# Mutating a nanobody against a bacterial carbonic anhydrase

The target is a bacterial carbonic anhydrase, possibly one domain of it: MQESERHDGFEDGHIAPAEMYAPPRRKLAVLTCMDARIDLDALFELKLGDAHVIRNAGGIATEDAIRSLAASQRLLETEEILVVQHTDCGVHRINPLEFAAQVGADTGETPDWDVPVTDSPATTLALTLEILRNSKAIPHRDRIRGSVLDLASGDLIDEDAVGS

The starting binder is a nanobody: QVQLVESGGGLVQAGGSLRLSCAASGSIDRIVLMGWYRQAPGKQRELVATIAEGGIILYADSVKGRFTISRDNAKNTVYLQMNSLKPEDTAVYYCRHYIEQDKKVKEYWGQGTQVTVSS

The site centres on a target helix spanning Ala122 to Asn134, with strands and loops alongside. Residues are numbered sequentially along each chain, not by an antibody scheme. All structures and outcomes here are computed, and none is confirmed by experiment. Each candidate is made from the baseline, the best design so far, and compared with it.

1. The first candidate, L58A with V105I, is predicted to fall far below the baseline. Leu58 in CDR2 rests against the target's Leu127, Glu130 and Ile131, while Val105 in CDR3 only grazes its Asp160. The variant has no reliable pose. Shrinking the leucine plausibly removes nonpolar contact, but the mutations cannot be separated.

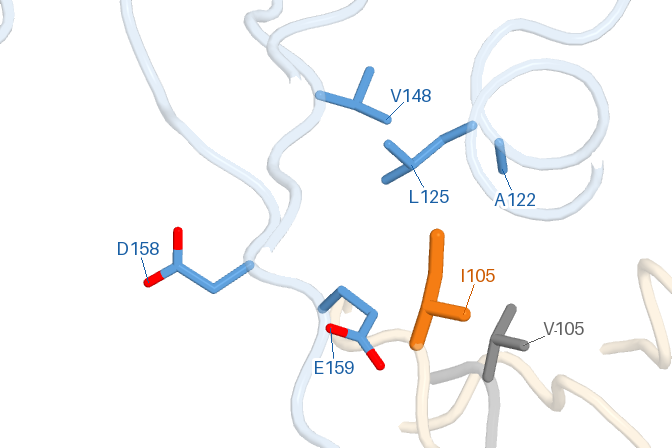
V105I near target Ala122, Leu125, Val148 and Glu159, with the old side chain gray, the new one orange and target residues blue. Each close-up shows one of several predicted models, with close polar atoms joined by dashes; the discussion ignores those that don't recur across predictions.

2. The T50P, R96W variant is expected to bind much worse. In the baseline, Thr50 in CDR2 hydrogen-bonds to target Glu130, and Arg96 in CDR3 forms a salt bridge with it. The new pose is uncertain, but proline has no hydroxyl and tryptophan no charge, so that carboxylate probably loses support.

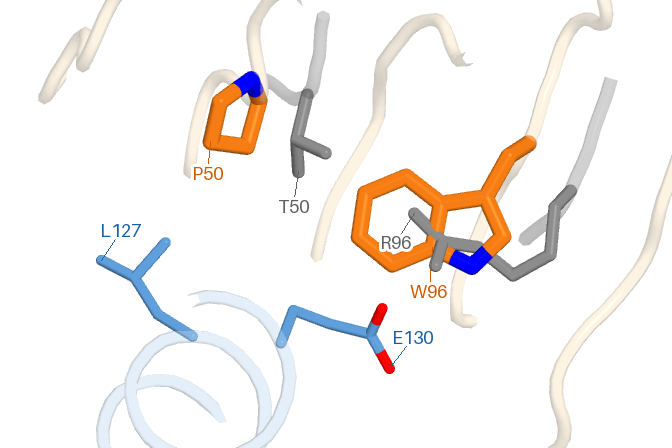
T50P and R96W beside target Leu127 and Glu130.

3. Judged against the baseline, L58G with R96D greatly diminishes predicted binding. No dependable pose emerges. Glycine removes the leucine side chain, and aspartate puts a negative charge where arginine paired with target Glu130. Either could be responsible.

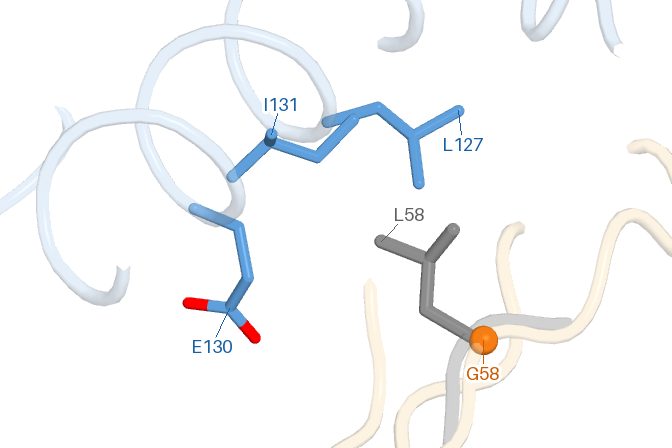
L58G laid onto the earlier pose, near target Leu127, Glu130 and Ile131.

4. With V105F and E107Q, both in CDR3, predicted affinity improves. Where valine hardly reached the target, Phe105 nestles among its Ala122, Leu125, Val148, Ile157 and Glu159, and forms backbone hydrogen bonds with its Asp158 and Asp160. Position 107 stays peripheral, exchanging a light touch on target Gly163 for others on Arg133, Glu159 and Ser164. The binder's Tyr98 also gains contact with target Leu129 and a hydrogen bond to Glu159. Filling a largely nonpolar pocket is the likely benefit, though shedding a negative charge near an acidic loop could help too. Both mutations enter the baseline.

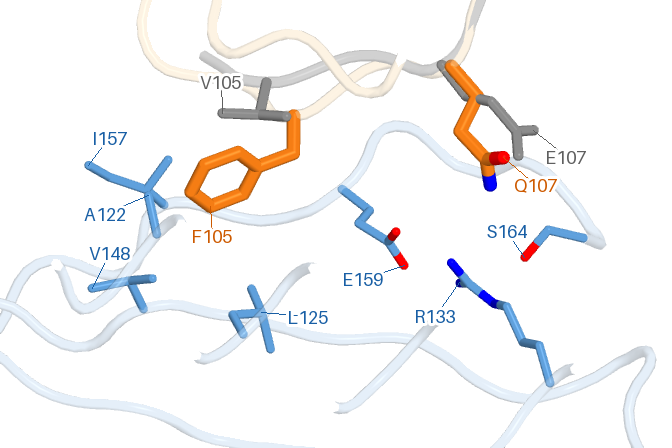
V105F and E107Q, with the old binder laid onto the new pose, near target Leu125, Arg133, Val148, Ile157 and Glu159.

5. Introduce K103R and predicted binding hardly shifts. This CDR3 lysine brushes target Ile157, and arginine brushes Asp155 as well. The charge is conserved and the contacts remain marginal, which may explain the tie. The baseline keeps lysine.

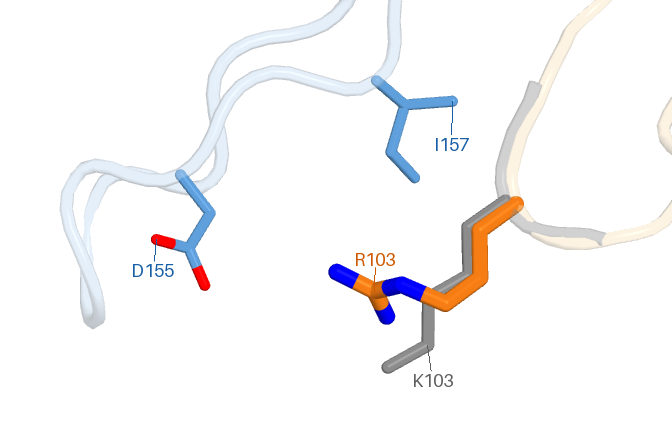
K103R near target Asp155 and Ile157.

6. The binder bearing T50L and L58P badly underperforms the baseline in the prediction. Leu50 still meets target Glu130 but cannot hydrogen-bond to it. Pro58 gives up leucine's close fit against target Leu127 and Glu130, leaving a faint touch on Leu127. The binder's Arg96 also ends up near the like-charged target Arg133. A new hydrogen bond from binder Gln107 to target Glu159 apparently does not compensate.

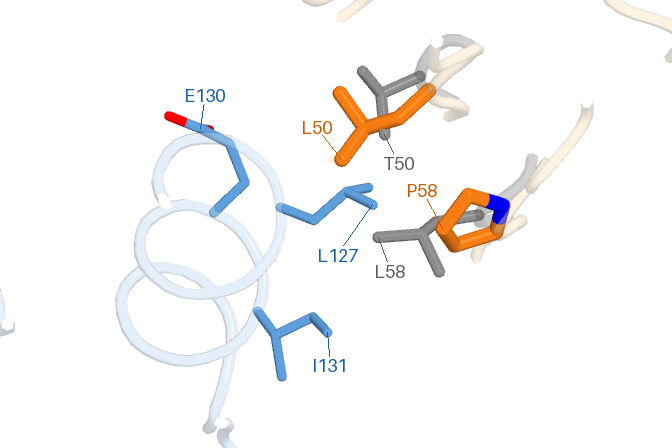
L58P and T50L beside target Leu127, Glu130 and Ile131.

7. The next candidate, L33R, is a large predicted regression. Leu33 in CDR1 lies against the target's Ala126, Leu127 and Glu130, and the arginine variant cannot be placed with confidence. Even with a glutamate nearby, a long, charged side chain probably fits this mostly nonpolar spot poorly.

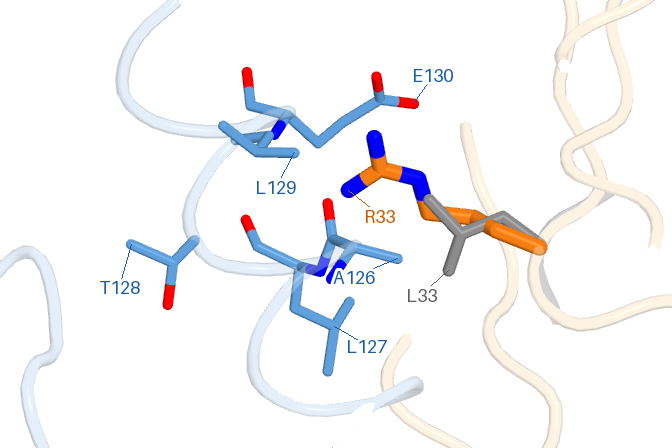
L33R laid onto the earlier pose, near target Ala126, Leu127 and Glu130.

8. The A52V variant is expected to bind worse. Ala52 in CDR2 sits against target Leu127, and valine reaches Thr123 too. Binder Gln107 gains a hydrogen bond to target Glu159, but binder Leu33 loses target Leu127, and framework Leu47 loses a backbone hydrogen bond to target Asn134. The branched side chain may act as a wedge, displacing existing contacts.

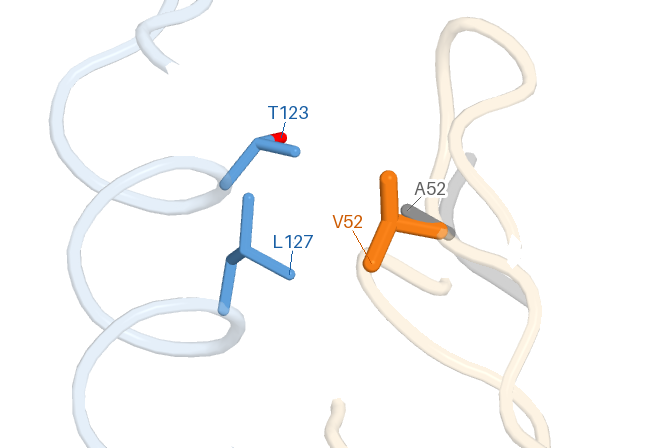
A52V beside target Thr123 and Leu127.

9. Relative to the baseline, L58V sharply reduces predicted binding. Leucine fits against target Leu127 and Glu130, whereas valine only skims Leu127. This mutation isolates position 58 and suggests that being nonpolar is not enough: the side chain needs leucine's reach. That also fits the earlier candidates with alanine, glycine or proline here.

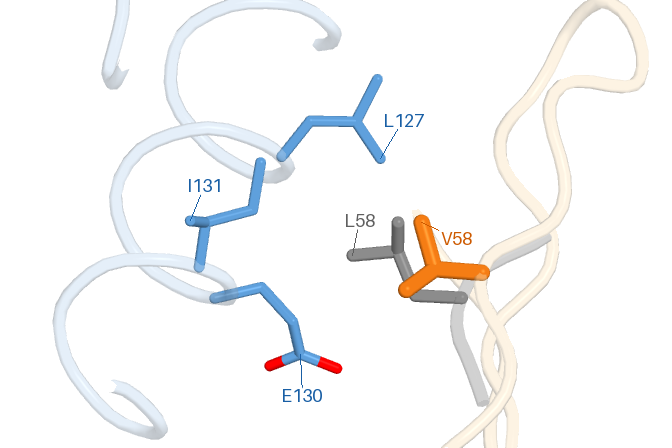
L58V near target Leu127, Glu130 and Ile131.

10. With R30I, predicted affinity stays about level. Arg30 in CDR1 hydrogen-bonds to target Ser120, while isoleucine makes no lasting contact. The bond seems to be worth little, perhaps because water can replace it at the edge of the site. Arginine stays.

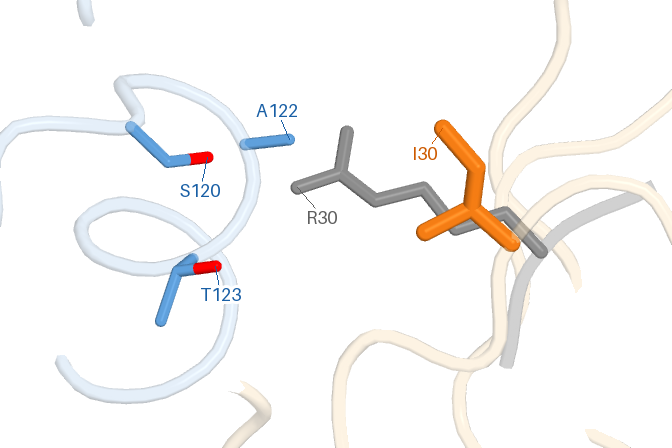
R30I near target Ser120, Ala122 and Thr123.

11. Introduce V32L and predicted binding improves. This CDR1 valine contacts target Ala122 and Thr123, while leucine contacts Ala122 and Ala126, one helical turn apart. The binder's Glu53 also gains a hydrogen bond to target Thr123. Small alanines leave room on a helix surface, and the longer leucine plausibly covers it better. V32L joins the baseline.

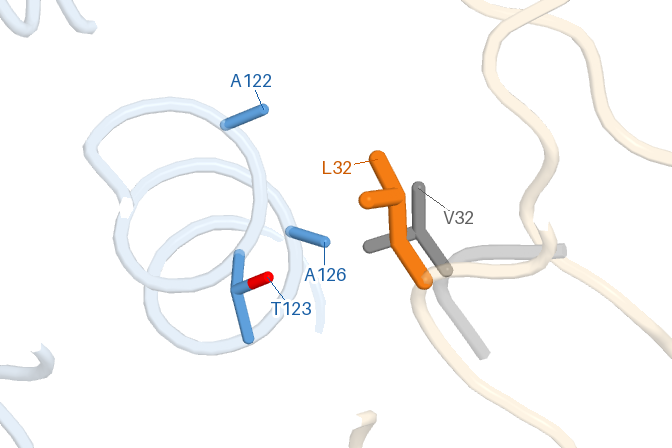
V32L beside target Ala122, Thr123 and Ala126.

12. The binder bearing L32T and I56L is predicted to trail the baseline. Thr32 trades target Ala126 for Thr123, much like the earlier valine, while Leu56 in CDR2 keeps isoleucine's contacts with target Pro116 and Leu127. Binder Leu58, Tyr98 and Phe105 lose target Glu130, Leu129 and Ala122 respectively, although Tyr98 gains a hydrogen bond to Arg133. The shorter, more polar threonine is the likelier cause, but it is not isolated.

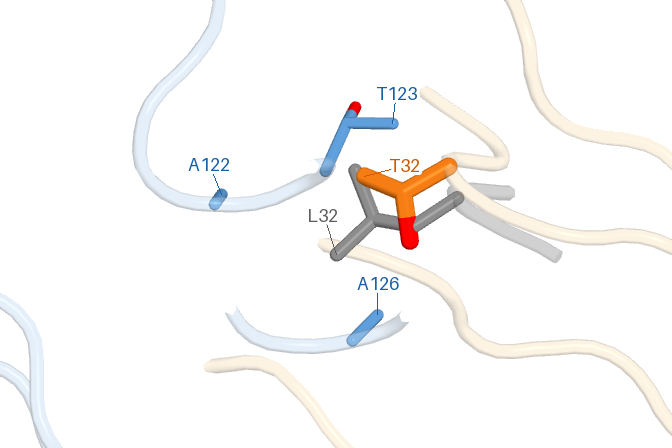
L32T beside target Ala122, Thr123 and Ala126.

13. The candidate with R30V and T50P marks a predicted step back. Val30 drops the hydrogen bond to target Ser120, and Pro50 touches target Glu130 without bonding to it. Binder Leu32 and Leu58 lose target Ala126 and Glu130 respectively, though binder Tyr37 and Phe105 gain some packing. Since R30I was tolerated, suspicion falls on proline, which removes a hydroxyl and constrains the backbone.

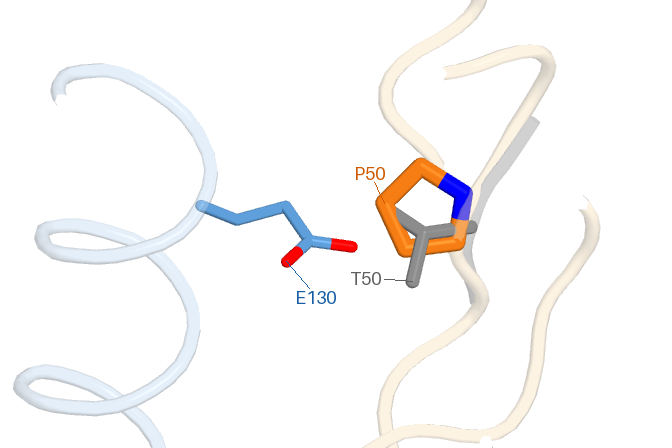
T50P beside target Glu130.

14. The R30S, Y98F variant is expected to bind about equally well. Ser30 has no stable target contact. Phe98 in CDR3 keeps tyrosine's packing against target Ala126, Leu129 and Glu159 but loses its hydrogen bond to Glu159. Binder Gln107 picks up a bond to that glutamate, while binder Glu53 loses its bond to target Thr123. The ring at 98 appears to matter more than the hydroxyl. Neither mutation is kept.

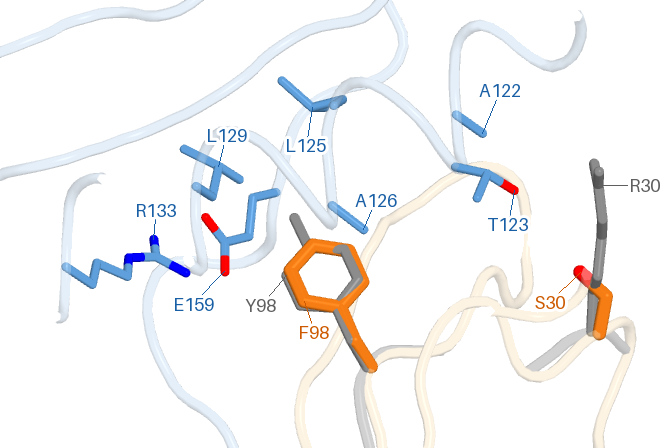
Y98F and R30S near target Thr123, Ala126, Leu129 and Glu159.

15. Judged against the baseline, E100R leaves predicted binding essentially unchanged. This CDR3 glutamate glances off target Ala122 and Ile157, and arginine off Ile157 alone. Neither has a charged partner on the target, which may be why reversing the charge does so little. Glutamate stays.

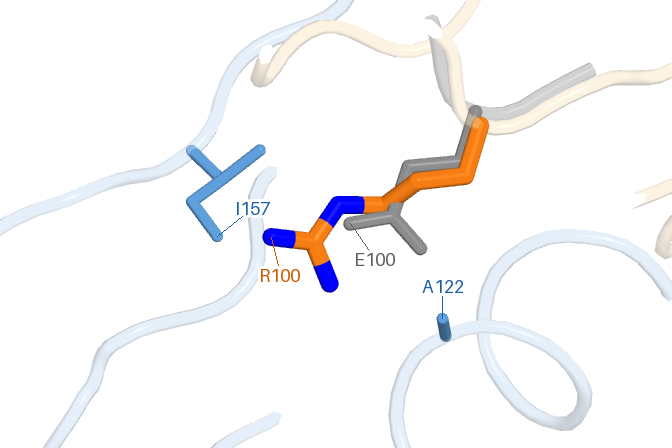
E100R near target Ala122 and Ile157.

16. With F105R, predicted affinity declines. Arginine retains only target Ala122, losing the rest of the pocket and the backbone bonds to Asp158 and Asp160. Binder Tyr98 also loses target Leu129, although binder Arg30 gains a hydrogen bond to target Thr123. This supports the inference that the pocket prefers a large nonpolar ring, despite the acidic residues around it.

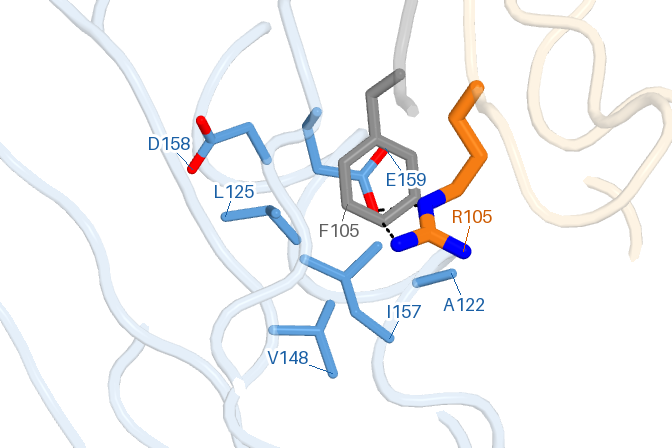
F105R near target Ala122, Leu125, Val148, Ile157, Asp158 and Glu159.

The best design comes from candidate 11 and carries V32L, V105F and E107Q. Its modelled interface is confident, and it is predicted to bind far better than the starting nanobody.

Its sequence is: QVQLVESGGGLVQAGGSLRLSCAASGSIDRILLMGWYRQAPGKQRELVATIAEGGIILYADSVKGRFTISRDNAKNTVYLQMNSLKPEDTAVYYCRHYIEQDKKFKQYWGQGTQVTVSS

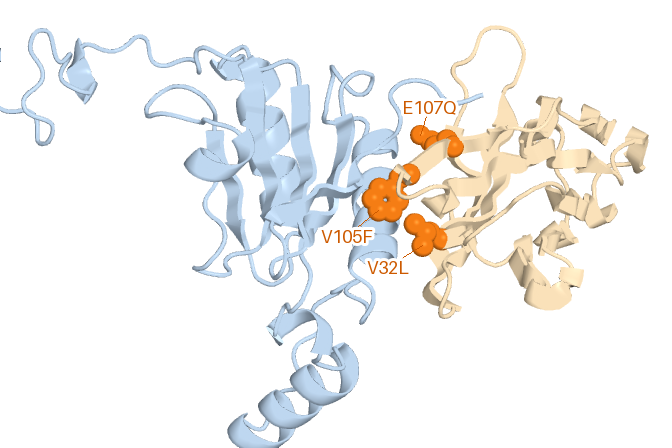
The final complex, with the target pale blue, the binder pale orange and the side chains that differ from the start as orange spheres.

Against this target, the predictions favor closely fitted nonpolar side chains along the helix: leucine at binder position 32 over target Ala122 and Ala126, leucines at 33 and 58 against target Leu127, and a small alanine at 52. In CDR3 they favor phenylalanine at 105, in the pocket lined by target Leu125, Val148 and Ile157, and an aromatic ring at 98. They also favor keeping binder Thr50 and Arg96 as polar partners for target Glu130, although neither was changed alone. Binder positions 30, 100 and 103 tolerate the substitutions tried, without predicted gain. The changes they disfavor are a shorter side chain at 58, more bulk at 52, and arginine at 33 or 105.